Computed substitutions in a nanobody against a PadR family transcriptional regulator

The only strand residue in the site examined here is a lysine, set among helix and loop residues on a PadR family transcriptional regulator from Halobacteriales. The sequence used may be one domain of the protein.

Target sequence: MSDPQQVTEETPQPGTEDTLQSLVSEMNGVGSTDDAEPAAQTETIVAETARALFDESTLVVDDGMIKESLPELVTTLVELRESETHGMGVMEDLERFFGADLSPGTVYPVLHDLKDDDVLSVHELVQTKEYSVEDADAACERIEEAMAQHLAFGLLFRRALEELEDLGEDPIVEF

The binder was a nanobody of 112 residues, and both chains are numbered sequentially.

Starting nanobody: EVQLVESGGGLVQAGGSLRLSCVASGITISNLPLAWYRQPPGNERDWVATIYGEKTRYADSVKGRFTVSRDNAKNTLYLQMNSLEPEDTATYYCWDLDNEIWGQGTLVTVSS

That lysine, Lys129, lay beside the target loop Val126 to Thr128. Helix residues Met88, Pro104, Tyr108 and His112 formed the rest of the central surface, with His86 at its edge. In the starting model, CDR1 of the nanobody met Gln127 and Met88, CDR2 covered His86 and Met88, and CDR3 ran from Pro104 to His112 and Lys129. Each variant below was built on the template, meaning the best-ranked design so far. Structures and rankings alike were computed, not measured, and any effect on binding would need to be confirmed by experiment.

Variant 1. The substitution was Asp98 to Leu, in CDR3. Asp98 lay against Lys129, with its side chain hydrogen-bonded to the lysine's backbone and its own backbone making a further hydrogen bond to Lys129. The variant ranked lower than the template, which was kept. No reliable position could be modelled for Leu98. A likely reason is that leucine has no polar side-chain atoms to replace those of the aspartate.

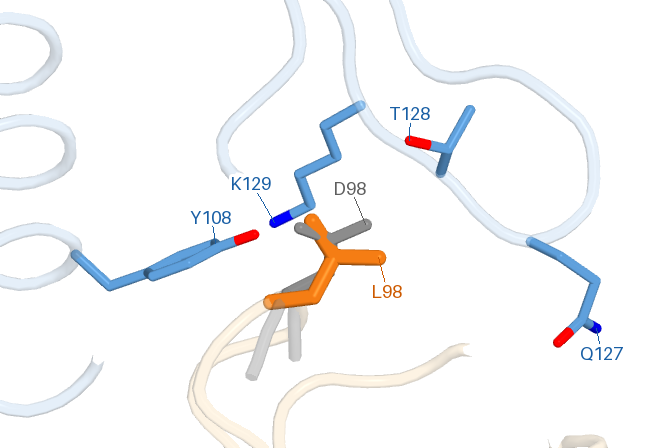
Close-up of Asp98 to Leu, with the old side chain in gray, the new one in orange and target residues Tyr108, Gln127, Thr128 and Lys129 in blue. In every panel, a dashed line is a polar contact in that particular model; a bond that most other predictions lack is treated as absent in the text.

Variant 2. Leu32 to Ile was a substitution in CDR1, where Leu32 rested against target Gln127. Predicted binding was weaker, and the template stayed as it was. The model gave no dependable placement for Ile32. Both side chains are greasy and equal in size, so only the branching differs; that may matter here, but the contacts do not explain the result.

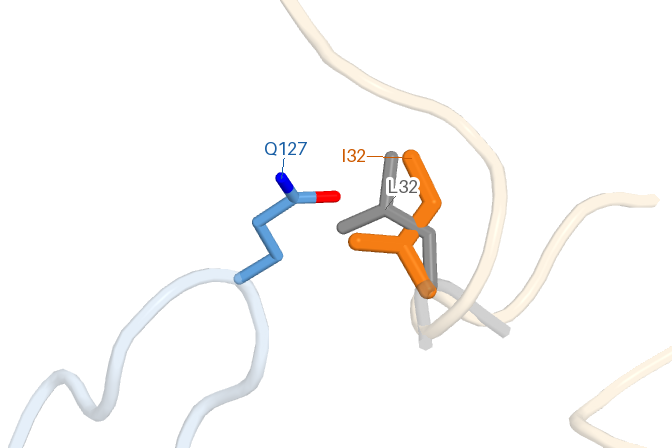
Close-up of Leu32 to Ile beside target residue Gln127.

Variant 3. In CDR3, Glu100 to Asp shortened an acidic side chain that had touched target His112 and hydrogen-bonded to it. This variant was a better predicted binder and became the template, now carrying Asp100. The contact with His112 remained but the hydrogen bond did not. Elsewhere, binder Tyr37 gained a hydrogen bond to Ser103, Tyr52 reached Thr128 and Trp95 met Pro104. The shorter acid may have let its neighbours settle closer while keeping a negative charge near the histidine.

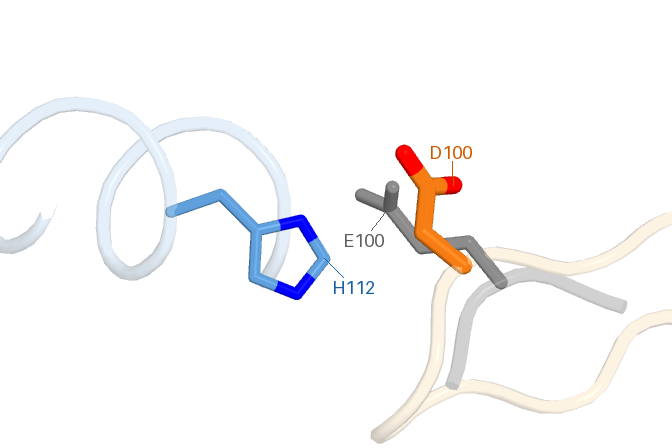
Close-up of Glu100 to Asp beside target residue His112.

Variant 4. The next substitution, Ser30 to Pro, was in CDR1. Ser30 had made a hydrogen bond to target Gln127. The variant ranked level with the template, which was retained. Pro30 made no lasting contact with the target, but neighbouring Asn31 picked up a hydrogen bond to Gln127, while Tyr52 moved off Thr128. The new hydrogen bond may have offset the lost one.

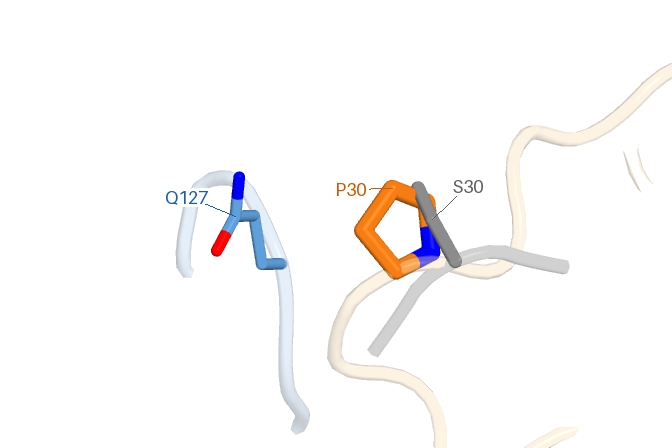
Close-up of Ser30 to Pro beside target residue Gln127.

Variant 5. Two CDR3 substitutions were made together, Trp95 to Thr and Asp98 to Pro. Trp95 had covered Pro104, Gly105 and Tyr108; Asp98 had lain against Lys129, with a hydrogen bond from its backbone. The pair was computed to be unfavorable, and neither change was kept. The nanobody shifted on the target: Thr95 was left without a stable contact, Pro98 moved to Tyr108, and binder residues Pro33, Thr50 and Tyr52 closed on Pro104. Trp47 left Pro104, and the hydrogen bonds from Tyr37 to Ser103 and from Tyr52 to His86 disappeared. Loss of the broad aromatic surface is a plausible cause, but the pair does not show how much each substitution contributed.

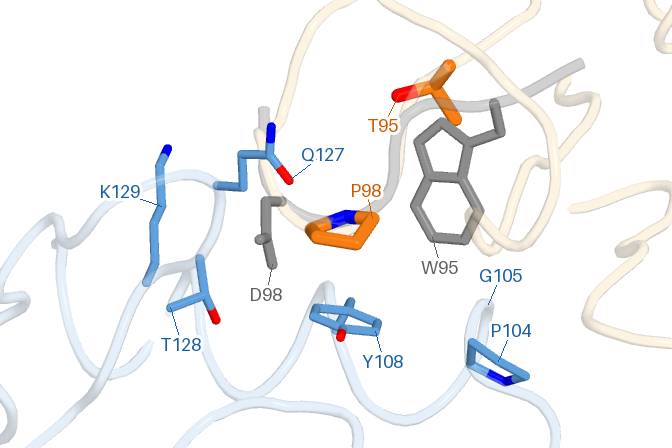
Close-up of Trp95 to Thr and Asp98 to Pro, with target residues including Pro104, Tyr108 and Lys129.

Variant 6. Asp100 to Tyr replaced the small acid that sat against target His112. It ranked far lower, so Asp100 stayed in the template. The tyrosine could not be placed with confidence. It is much larger than aspartate and carries no negative charge, and either difference could be responsible.

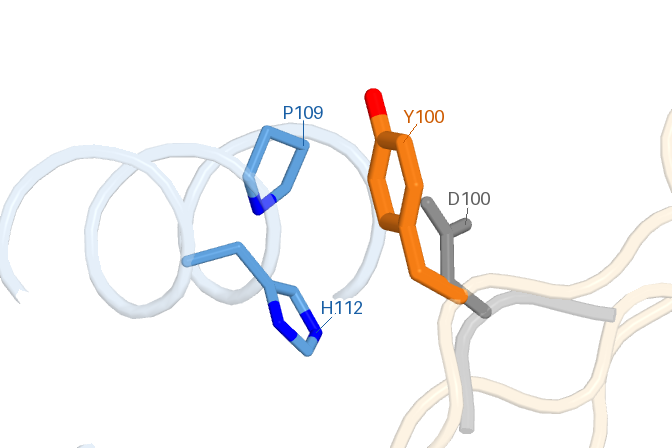
Close-up of Asp100 to Tyr, with target residues Pro109 and His112.

Variant 7. Here Leu97, in the middle of CDR3, was changed to Thr. The leucine had nestled against Pro104 and Tyr108, and its backbone had hydrogen-bonded to His112. Predicted binding was much weaker, and the template was unchanged. Thr97 had no trustworthy modelled position. Threonine is smaller and more polar, so it probably fills this greasy contact less well.

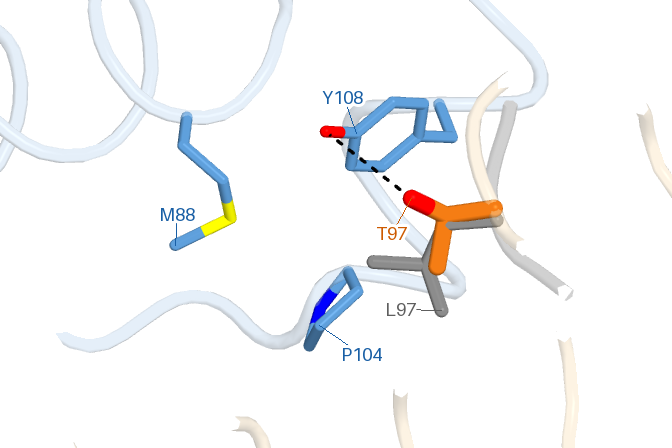
Close-up of Leu97 to Thr, with target residues Met88, Pro104 and Tyr108.

Variant 8. The substitution Thr50 to Arg placed a long, positively charged side chain in CDR2, where Thr50 had touched target Met88. The result was a poorer predicted binder, and Thr50 was kept. Arg50 still touched Met88 and formed a salt bridge with Glu95, while Tyr52 lost its contact with Thr128. The added charge pair evidently did not pay for itself in the model, perhaps because a bulky charged group is costly to bury near methionine.

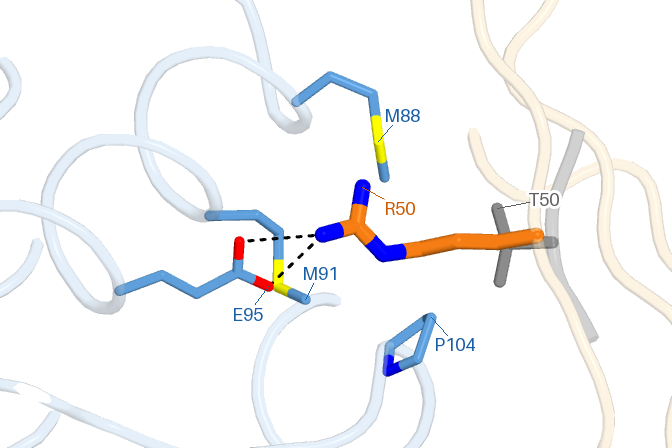
Close-up of Thr50 to Arg, with target residues Met88, Met91, Glu95 and Pro104.

Variant 9. Trp95 to Gly removed the whole side chain that had covered Pro104, Gly105 and Tyr108. The variant ranked lower and was not adopted. Gly95 formed no lasting contact, and losses spread to other binder residues: Pro33 left Met88, and the hydrogen bonds from Tyr37 to Ser103 and Tyr52 to His86 were gone. With no other residue altered, this result suggests that the tryptophan's large aromatic surface matters in its own right.

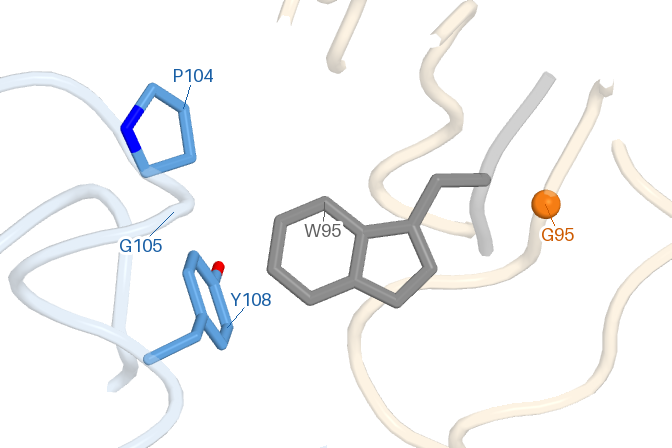
Close-up of Trp95 to Gly, with target residues Pro104, Gly105 and Tyr108.

Variant 10. In CDR2, Tyr52 to Phe removed a single hydroxyl group. Tyr52 had lain against His86, Met88 and Thr128, with a hydrogen bond to His86. The variant was computed to be favorable and became the template, with Phe52 joining Asp100. Phe52 kept all three contacts and lost only the hydrogen bond. That bond may not have repaid the cost of stripping water from the hydroxyl.

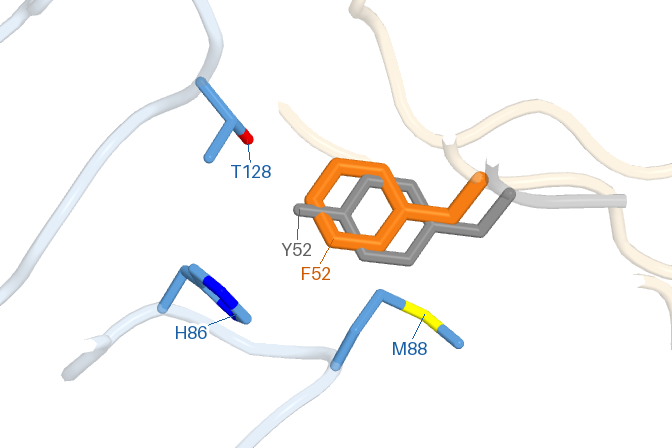
Close-up of Tyr52 to Phe, with target residues His86, Met88 and Thr128.

Variant 11. Asn99 to Gln lengthened a CDR3 side chain that had hydrogen-bonded to target Lys129. Predicted binding was essentially unchanged, and the template kept Asn99. Gln99 made only slight contact with Glu124 and Lys129. Glutamine carries the same amide group on a longer chain, which may be why the loss of the hydrogen bond cost so little.

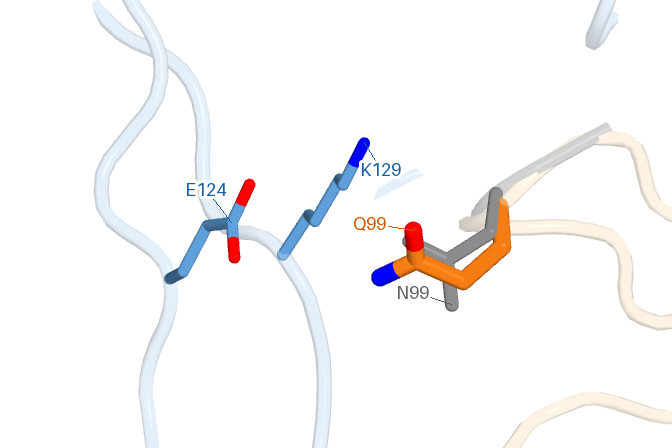
Close-up of Asn99 to Gln, with target residues Glu124 and Lys129.

Variant 12. Asp100 to Ile put a greasy side chain where the aspartate had rested against His112. This was computed to be unfavorable, so Asp100 remained. Ile100 touched both Tyr108 and His112, yet Trp95 lost its contacts with Pro104 and Tyr108, and the Leu97 backbone lost its hydrogen bond to His112. The bulkier, uncharged side chain may have gained its own contacts at its neighbours' expense.

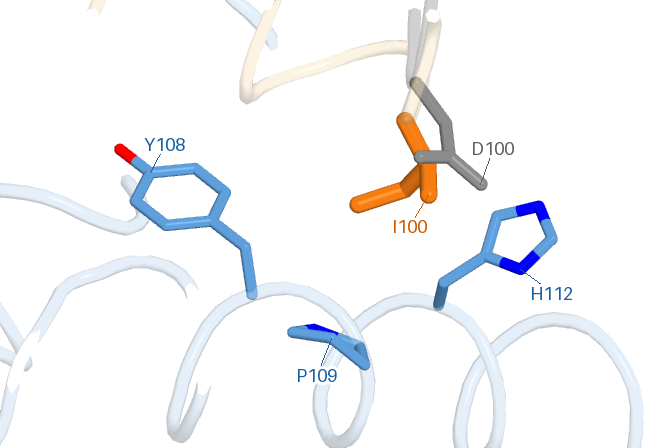
Close-up of Asp100 to Ile, with target residues Tyr108, Pro109 and His112.

Variant 13. Asp98 was changed to Val. In the current template, the aspartate side chain hydrogen-bonded to Thr128 and to the backbone of Lys129, and its own backbone hydrogen-bonded to Lys129. The variant ranked far lower and was set aside. Val98 could not be positioned reliably. Like leucine at this site, valine offers no polar side-chain atoms, which probably leaves the aspartate's partners unsatisfied.

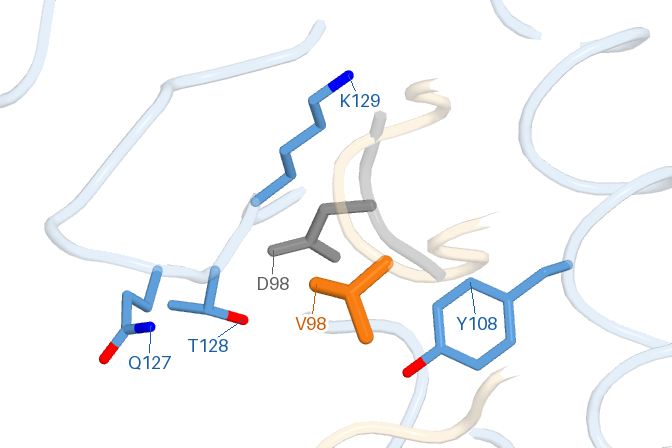
Close-up of Asp98 to Val, with target residues Tyr108, Gln127, Thr128 and Lys129.

Variant 14. Leu32 to Tyr and Asp98 to Arg were introduced together. Leu32 made only light contact with Gln127, whereas Asp98 held its hydrogen bonds to Thr128 and Lys129. The double variant was a far poorer predicted binder, and the template was kept. Neither new side chain had a reliable pose. Arg98 would bring positive charge towards Lys129, a likely source of repulsion, though the share due to Tyr32 is unknown.

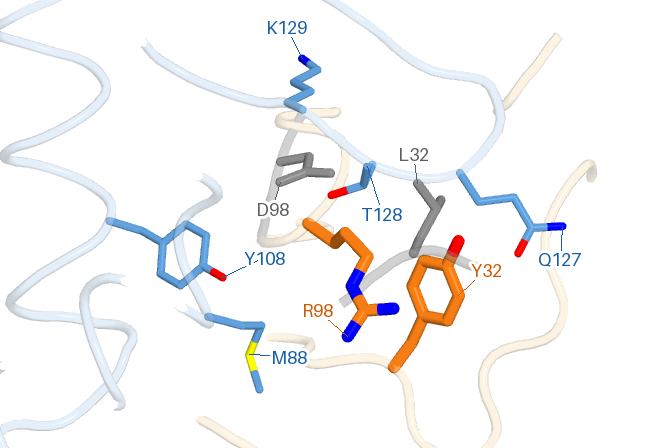
Close-up of Leu32 to Tyr and Asp98 to Arg, with target residues including Gln127, Thr128 and Lys129.

Variant 15. Another CDR3 pair combined Leu97 to Asn with Asn99 to Arg. Leu97 had sat against Pro104 and Tyr108, with its backbone hydrogen-bonded to His112; Asn99 had hydrogen-bonded to Lys129. Together they ranked far lower, and both original residues stayed. The model placed neither replacement confidently. A polar group in a greasy contact and a second positive charge near Lys129 could each do harm, but the pair does not separate them.

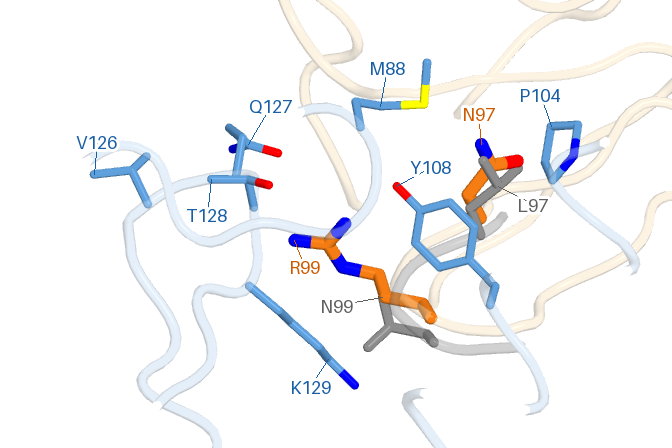
Close-up of Leu97 to Asn and Asn99 to Arg, with target residues including Pro104, Tyr108 and Lys129.

Variant 16. Pro33 to Ile was a CDR1 substitution at a residue touching target Met88. Predicted binding was much weaker, and Pro33 was retained. Ile33 had no dependable modelled position. Since isoleucine is also greasy, lost hydrophobic character is an unlikely cause. Proline's ring restrains the backbone, and losing that restraint may matter, but the contacts cannot confirm it.

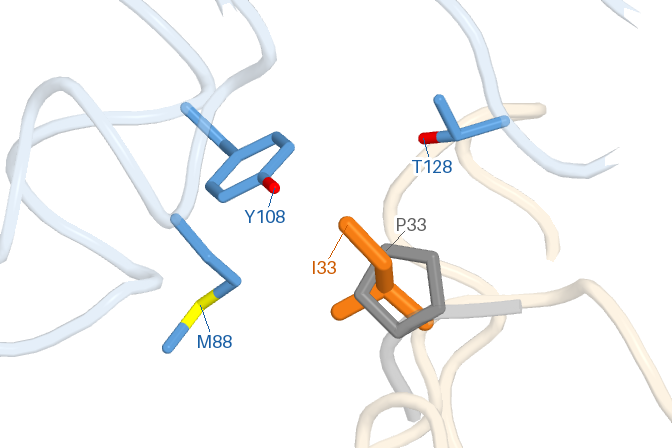
Close-up of Pro33 to Ile, with target residues Met88, Tyr108 and Thr128.

Variant 17. Ile29 to Pro and Asn31 to Pro were made together in CDR1. Ile29 had no stable contact with the target, while Asn31 lay against Gln127. The pair ranked higher and entered the template beside Asp100 and Phe52. Pro29 now met Val126 and Gln127, and Pro31 touched Gln127 only lightly. The backbones of Ser30 and Leu32 each gained a hydrogen bond to Gln127, the latter backbone to backbone, and Leu32 also pressed on that residue. In exchange, Pro33 left Met88 and Phe52 left Thr128. The prolines may have stiffened the loop in a suitable shape; how the benefit divides between them is unknown.

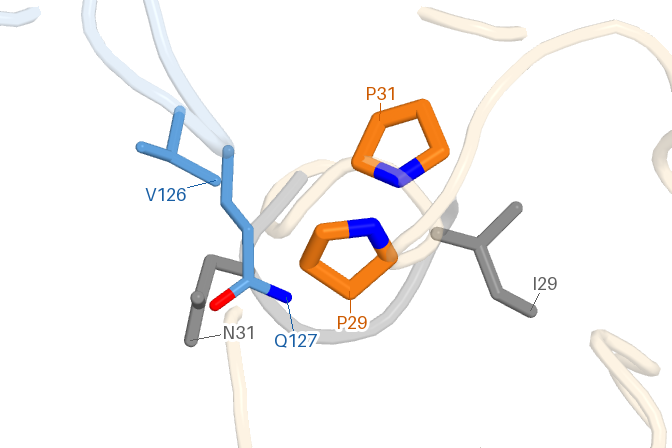
Close-up of Ile29 to Pro and Asn31 to Pro, with the old binder laid onto the new pose and target residues Val126 and Gln127 shown.

Variant 18. Phe52 to Ser replaced the CDR2 aromatic ring that covered His86 and Met88. The variant ranked far lower, and Phe52 was kept. Ser52 still touched Met88, and Pro33 regained contact with it, but His86 was left uncovered and Pro29 lost Gln127. Serine is probably too small and too polar to replace the ring.

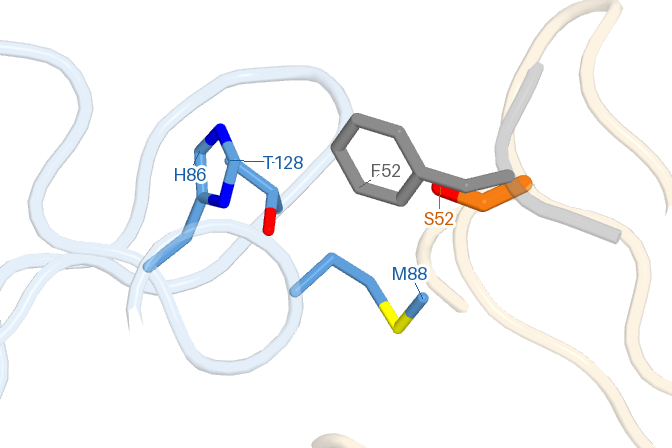
Close-up of Phe52 to Ser, with target residues His86, Met88 and Thr128.

The best design overall was therefore the template from variant 17, with four substitutions relative to the start: Ile29 to Pro, Asn31 to Pro, Tyr52 to Phe and Glu100 to Asp. It ranked far higher than the starting nanobody, and its interface was modelled with confidence.

Final nanobody: EVQLVESGGGLVQAGGSLRLSCVASGITPSPLPLAWYRQPPGNERDWVATIFGEKTRYADSVKGRFTVSRDNAKNTLYLQMNSLEPEDTATYYCWDLDNDIWGQGTLVTVSS

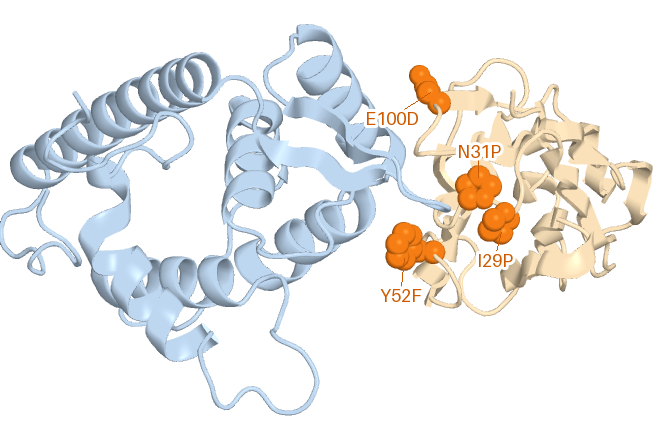
The whole final complex, with the target in pale blue, the binder in pale orange and the side chains that differ from the start as orange spheres.

For this target, the predictions favor a binder with a greasy and aromatic center and well-placed polar groups at CDR3. Position 95 calls for a broad aromatic side chain over Pro104, Gly105 and Tyr108, since glycine alone was unfavorable there. Position 97 favors leucine against Pro104 and Tyr108; threonine was much worse, and asparagine failed as part of a pair. Position 52 favors an aromatic ring over His86 and Met88, with phenylalanine ahead of tyrosine and serine far behind.

Near Thr128 and Lys129, aspartate at position 98 is the clearest polar requirement. Leucine and valine were both unfavorable, and proline and arginine appeared only in losing pairs. Position 99 seems more tolerant, as glutamine matched asparagine, although arginine was part of a poor pair. Facing His112, position 100 favors a short acid: aspartate outranked glutamate, while isoleucine and tyrosine were worse.

In CDR1, the predictions favor leucine at 32 and proline at 33, even over isoleucine, a similarly greasy residue. Prolines at 29 and 31 helped as a pair, with their separate effects untested, and proline at 30 made no clear difference. At position 50, threonine is preferred to arginine, a warning that a new salt bridge need not improve predicted binding. The features to avoid are bulk facing His112, greasy replacements for Asp98, and small side chains where aromatic rings cover the target.